Engineer: The target is a bacterial HTH merR-type domain-containing protein: MRSQKREFTIGALSKYSGVNIETIRYYEKIKVMPSPPRSEGGYRLYNDSHRRRLSFIRRSRELGFSLEEIRGLLTLVDDKSYTCAQVENITVNHLNTTRRKIADLQKLEAVLDGMVSKCHGEHVPDCPVIDALSL

The starting design is an 83-residue minibinder: GEEEEKRRLRRLLRRMSADIQRFNAEYYEYLGDAYSAFLQFMNIYRDVMGDPNASLRELETLVEYADRVMARMQRSAAEALAQ

The predicted pose of the binder on its target:
């Protein structure tokens, strides 16, 4: 909706972005989100710049980028001094992290394969997968 | 020193995370929207705690975040049980 004024309370920003209020406040405190100006009533007012930045953070998290990687990308974009090589370097580091996660998931896959081969219709109160997920 | 305080905060955060996870396991049916807050916190918690270079400020901020998330989860569960 490009024709409308784009000032958001934290509640509206949260609903629009799918990022919980507590998470938005955390991002502000660690300075990946800039602090917004305050209304006359003292509450935070966010604009389209904040919304776009939160969207970038959200999408980057969905792609598996760490907060450290996201901070690096945001610093480059904020300074408007970035090069393709700098972005590529961060992306390569993310690829290496992703490969490690794949290896971990393959270990989990092996555990699940073992559980399936042992499961004979009994109650399984000591299931390693359930134990890990219930922590 | 700063490194001693970081170790203290990491111990505190592990306890807070354990409490949050136990609360989720016990009251998951009653969390409503707070479940997404739990998931978002756990994602960030793992990222920060997995970074050995996390700063003192980052750990302190994570304590504040954990506290707010637990309060949110408790509030949502209390409201759901009151129905």
């Amino acid at each position: 909706m490009r024709s409308q004024k784009r000032e958001f309370t934290i509640g509206a920003l949260s609903k629009y972005s799918g990022v919980n209020i507590e998470t938005i406040r955390y991002y502000e405190k660690i300075k990946v989100m800039p602090s917004p100006p305050r209304s006359e009533g003292g509450y935070r007012l966010y604009n389209d710049s904040h919304r776009r930045r939160l969207s970038f953070i959200r999408r980057s998290r969905e792609l598996g980028f760490s907060l450290e990687e996201i901070r690096g990308l945001l610093t480059l974009v904020d300074d408007k001094s970035y090069t393709c090589a700098q972005v590529e370097n961060i992306t390569v580091n993310h690829l290496n992290t992703t490969r490690r996660k794949i290896a971990d998931l393959q270990k989990l896959e092996a555990v699940l394969d073992g559980m399936v081969s042992k499961c004979h219709g009994e109650h399984v109160p000591d299931c390693p997968v359930i134990d890990a997920l219930s922590l | 020193g700063e490194e001693e305080e970081k170790r203290r905060l990491r111990r505190l955060l592990r306890r807070m995370s354990a409490d949050i996870q136990r609360f989720n396991a016990e009251y998951y049916e009653y969390l409503g929207d707070a479940y997404s807050a739990f998931l978002q916190f756990m994602n960030i918690y793992r990222d920060v705690m997995g970074d050995p270079n996390a700063s003192l400020r980052e750990l302190e901020t994570l304590v504040e975040y954990a506290d707010r998330v637990m309060a949110r989860m408790q509030r949502s569960a209390a409201e759901a049980l009151a129905q």

Where do they meet?

Analyst: The binder's second helix runs from target N20 past Y26 and Y27 to R61 and L67. Its third helix lies against target E22, T23, Y26, K29 and I30. Every structure and outcome here is computed, with no experimental confirmation.

Engineer: After S36->G and Y65->M, does the binder attach better?

Analyst: No, it is predicted to attach far less well. On the third helix, methionine still rests against target E22, T23 and Y26 but lacks tyrosine's hydrogen bond to T23. On the second, glycine bonds to target N20 only through backbone. Either edit could be responsible.

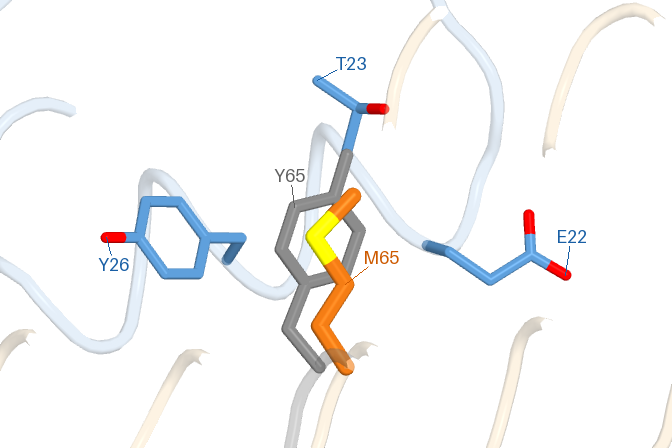
Y65->M beside target E22, T23 and Y26, with the old side chain gray, the new one orange and target residues blue. In every panel, a dashed line is a polar contact in that particular model; the text goes by what most predictions agree on, which may be fewer bonds.

Engineer: Up, down or flat: binding after Q40->H and T61->Y?

Analyst: Sharply down, in the prediction. Binder Q40 normally hydrogen-bonds to the backbone of target G18 and N20 and the side chains of N20 and T23, while binder T61 touches target Y26, K29 and I30. This candidate cannot be placed reliably, so its new contacts are unknown.

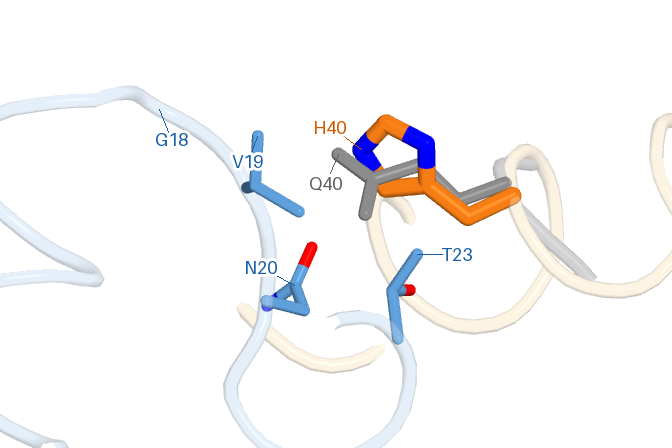
Q40->H overlaid on the earlier pose, near target G18, N20 and T23.

Engineer: Your verdict on S36->G with Y65->F: tighter, looser or the same?

Analyst: Looser, as modelled. Glycine hardly reaches target N20, and phenylalanine keeps tyrosine's packing without the bond to target T23. The loss is smaller than with methionine alongside the same S36->G, suggesting that the aromatic ring itself helps.

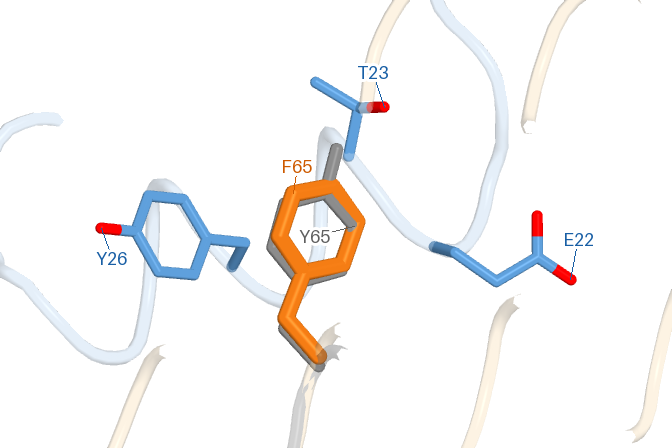
Y65->F beside target E22, T23 and Y26.

Engineer: How would binding shift with D33->L and Q40->N?

Analyst: It is expected to weaken greatly, and no dependable complex emerges. Binder D33 only grazes target N20. Asparagine keeps glutamine's amide but is one carbon shorter, perhaps too short to bridge target G18 and T23, though its effect isn't isolated.

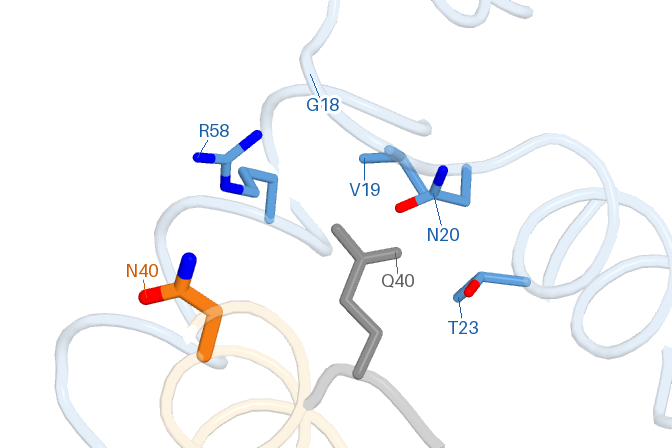
Q40->N overlaid on the earlier pose, near target G18, N20 and T23.

Engineer: S36->Y with I44->A: keep or toss?

Analyst: Toss; predicted binding is far worse, with the binder's placement uncertain. Alanine would shrink the second helix's hydrophobic contact with target Y26 and Y27, and tyrosine may crowd target N20, where serine forms a hydrogen bond.

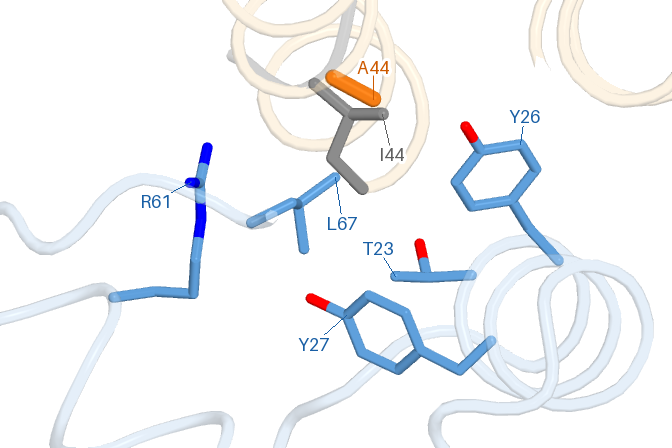
I44->A overlaid on the earlier pose, near target Y26, Y27 and L67.

Engineer: Is the N43->D candidate stronger or weaker than the starting design?

Analyst: Stronger, by prediction, so it becomes the incumbent. Asparagine on the second helix hydrogen-bonds to target R61; aspartate makes a salt bridge and a backbone hydrogen bond with it. A negative charge of nearly the same shape plausibly suits that arginine.

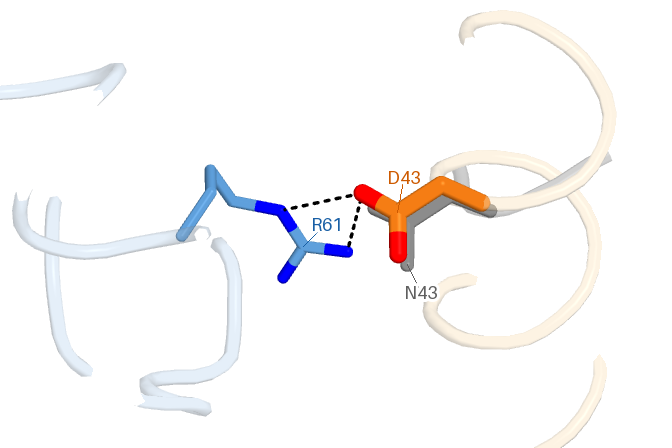
N43->D beside target R61.

Engineer: Does the binder attach better after D47->Y?

Analyst: No, modelled attachment is much poorer. Aspartate, further along the second helix, pairs with target R61 and hydrogen-bonds to the L67 backbone. Tyrosine instead lies along target S66, L67 and E68, bonding to the E68 backbone. Binder D43 also loses its backbone bond to target R61, so the new contacts apparently cannot repay the disruption around that arginine.

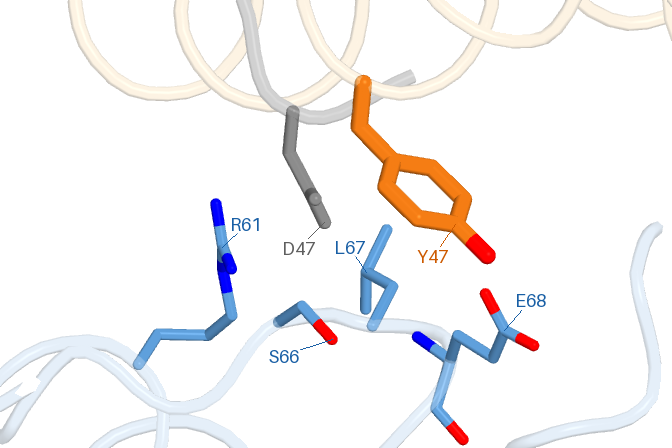
D47->Y among target R61, S66, L67 and E68.

Engineer: E58->T with Y65->M: up, down or flat?

Analyst: Far down, as computed. Binder E58, on the third helix, gives up its salt bridge to target R71, and threonine only brushes target Y26 and I30. Methionine again lacks the bond to target T23. Both losses may count.

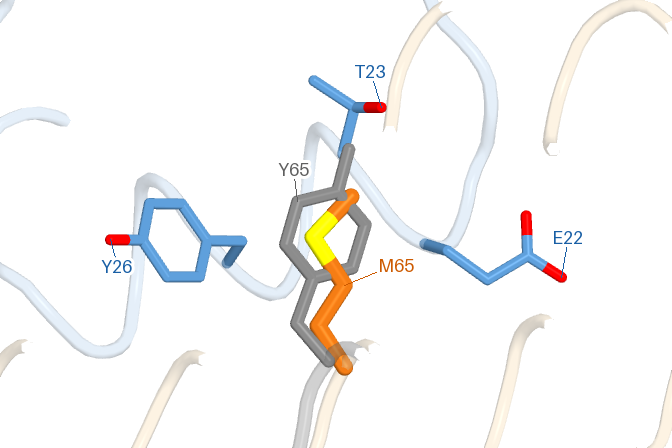
Y65->M beside target E22, T23 and Y26.

Engineer: Tighter, looser or the same with D43->P?

Analyst: Looser, in the prediction. Proline scarcely meets target R61, forfeiting both the salt bridge and the hydrogen bond. Having no backbone amide hydrogen, it may also strain the helix.

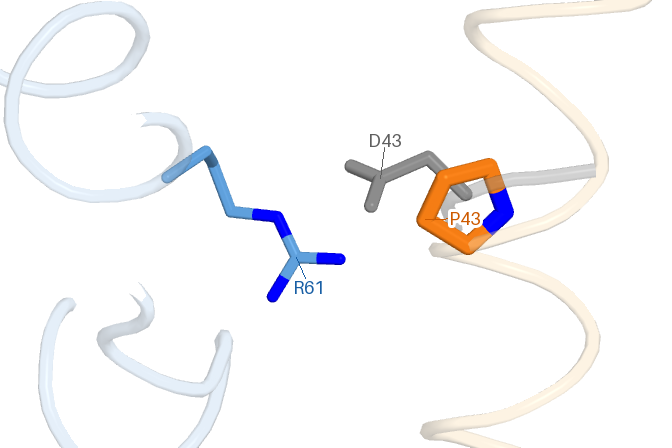
D43->P beside target R61.

Engineer: How would binding shift with D51->N and R68->M?

Analyst: It is predicted to strengthen, and both edits join the incumbent. In the binder's loop, D51 sits near the likewise negative target E68, whereas asparagine hydrogen-bonds to it. On the third helix, binder R68 faces positive target R25 and K29, whereas methionine settles against target E22. Each edit plausibly relieves repulsion, but their shares are unknown.

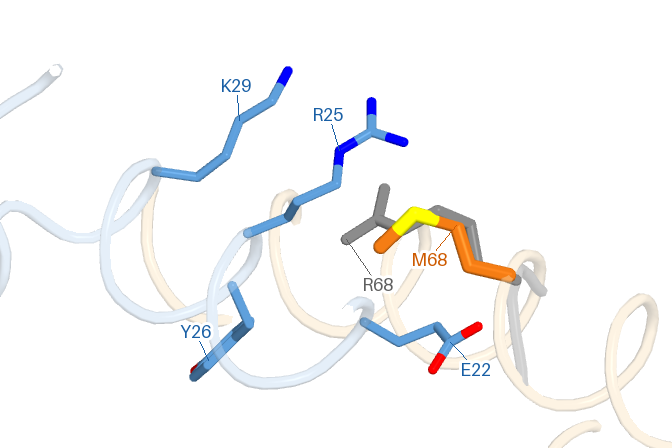
R68->M among target E22, R25, Y26 and K29.

Engineer: Keep or toss Q40->H with I44->K?

Analyst: Toss; computed binding falls steeply, leaving no trustworthy arrangement. Histidine may not reproduce glutamine's bonds around target N20, and lysine would put a charge where isoleucine meets the rings of target Y26 and Y27.

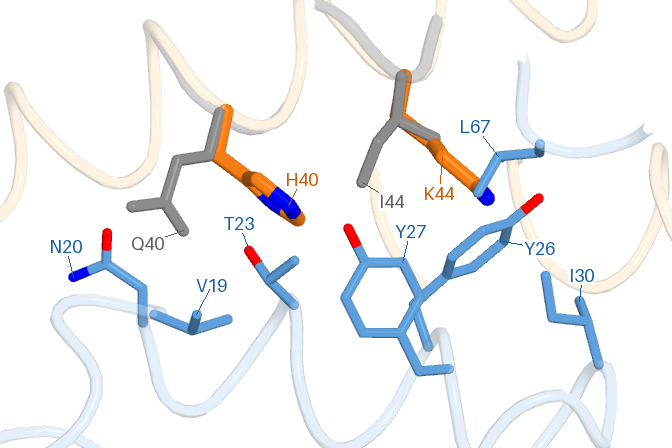
Q40->H and I44->K overlaid on the earlier pose, near target N20, T23, Y26 and Y27.

Engineer: Is D47->K with M68->Y stronger or weaker than the incumbent?

Analyst: Much weaker, as predicted, and its position on the target is unresolved. Lysine reverses the charge that pairs with target R61, a likely source of repulsion. The effect of tyrosine replacing methionine beside target E22 can't be separated out.

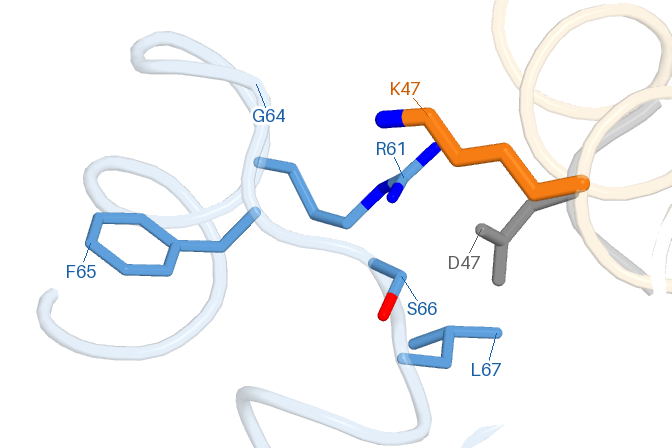
D47->K overlaid on the earlier pose, near target R61, S66 and L67.

Engineer: With Q40->Y and Y65->V, does it attach better?

Analyst: No, it is expected to attach far less well, and no clear binding mode appears. Both original side chains hydrogen-bond to target T23. Tyrosine may be too bulky for glutamine's place, and valine too short to cover target E22, T23 and Y26.

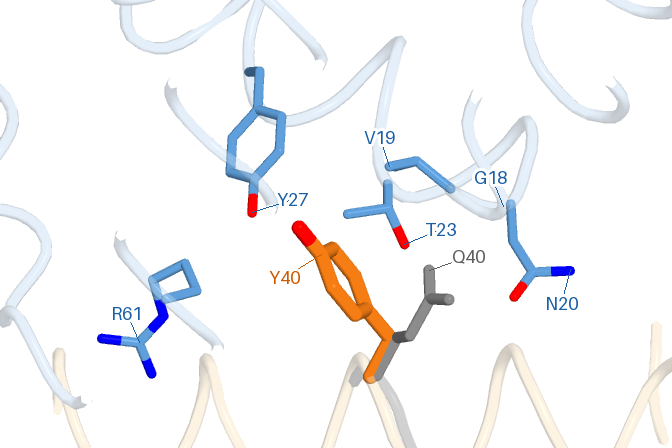
Q40->Y overlaid on the earlier pose, near target G18, N20 and T23.

Engineer: Up, down or flat after D47->S and L62->M?

Analyst: Down, as modelled. Serine retains the bond to the target's L67 backbone but loses aspartate's packing and its salt bridge to target R61. Methionine, on the third helix, touches target Y26 as leucine does. That points toward position 47 without proving it.

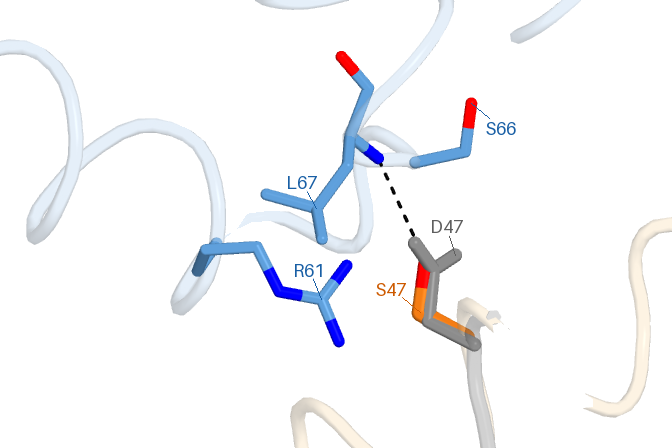
D47->S beside target R61, S66 and L67.

Engineer: And the verdict on Y65->Q alone?

Analyst: Far looser, by prediction, with no reliable fit to the target. This isolates binder Y65. Glutamine can form hydrogen bonds but offers no broad ring to lay against target E22, T23 and Y26, so polarity alone seems insufficient.

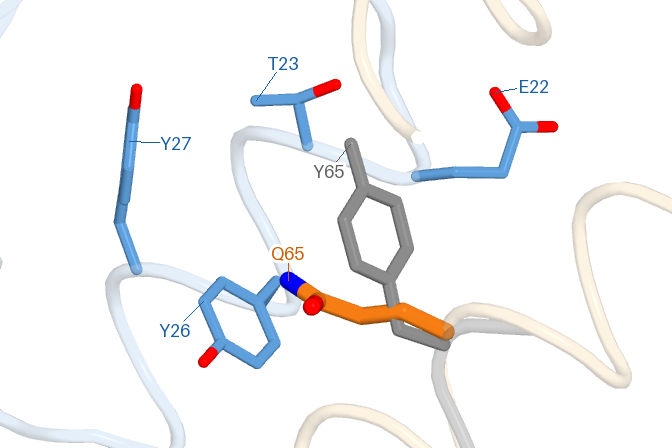
Y65->Q overlaid on the earlier pose, near target E22, T23 and Y26.

Engineer: How would Q40->H with Y65->S shift binding?

Analyst: Predicted binding weakens greatly, and the complex is too uncertain to show new contacts. Serine keeps a hydroxyl but probably cannot carry it as far as target T23, while histidine may disturb the neighboring bonds to target G18 and N20.

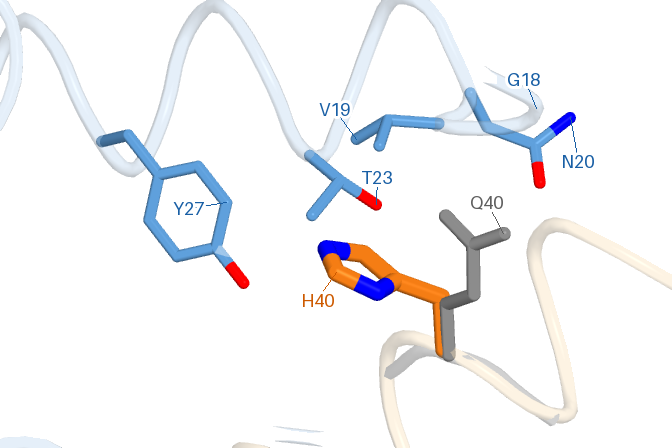
Q40->H overlaid on the earlier pose, near target G18, N20 and T23.

Engineer: T61->G with R72->H: keep or toss?

Analyst: Keep; predicted binding improves. Both lie on the third helix. Glycine sheds most of threonine's contact with target Y26, K29 and I30, while binder R57 gains contact with target K29, I30 and K31. Histidine stays against target E22, trading a salt bridge for a hydrogen bond. The helix may seat differently, but the contacts don't clearly explain the gain.

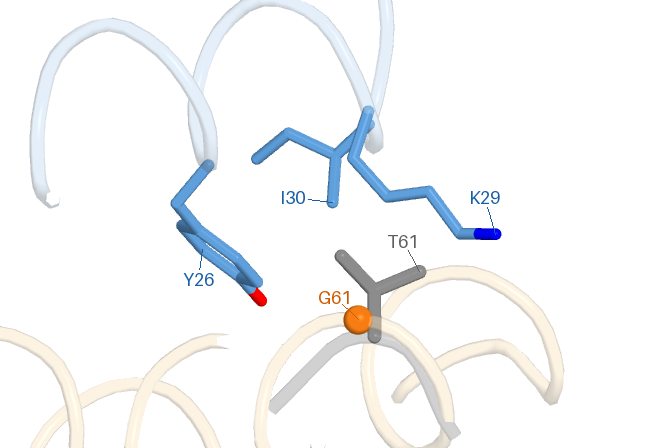
T61->G beside target Y26, K29 and I30.

Engineer: Which design is best overall?

Analyst: The one carrying N43->D, D51->N, T61->G, R68->M and R72->H. It has a confidently modelled interface and is predicted to bind far better than the start: GEEEEKRRLRRLLRRMSADIQRFNAEYYEYLGDAYSAFLQFMDIYRDVMGNPNASLRELEGLVEYADMVMAHMQRSAAEALAQ

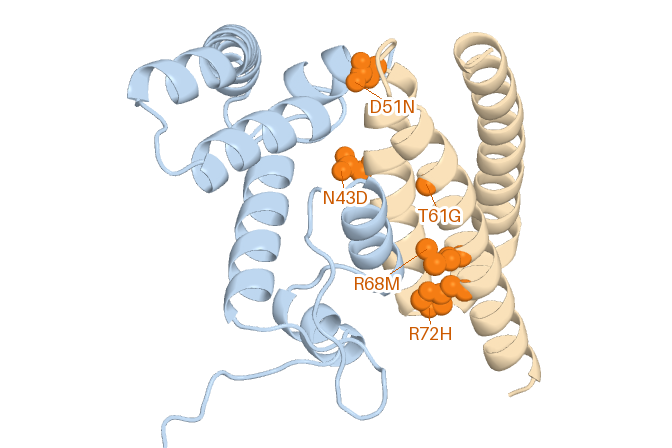
The final complex, with the target pale blue, the binder pale orange and side chains that differ from the start as orange spheres.

Engineer: What does this target want from a binder?

Analyst: The predictions favor tyrosine at binder position 65, its ring against target E22 and Y26 and its hydroxyl bonded to T23. They also favor aspartates at 43 and 47, both paired with target R61. Glutamine at 40, bonding around target N20, and hydrophobic isoleucine at 44, against target Y26 and Y27, look important too, although that evidence comes from paired edits.

Around this core, they favor neutral asparagine at 51 together with methionine at 68, and glycine at 61 together with histidine at 72. They disfavor like charges facing each other across the interface, proline at 43, giving up the acid at 47, and replacing the tyrosine at 65, especially with a side chain that has no ring.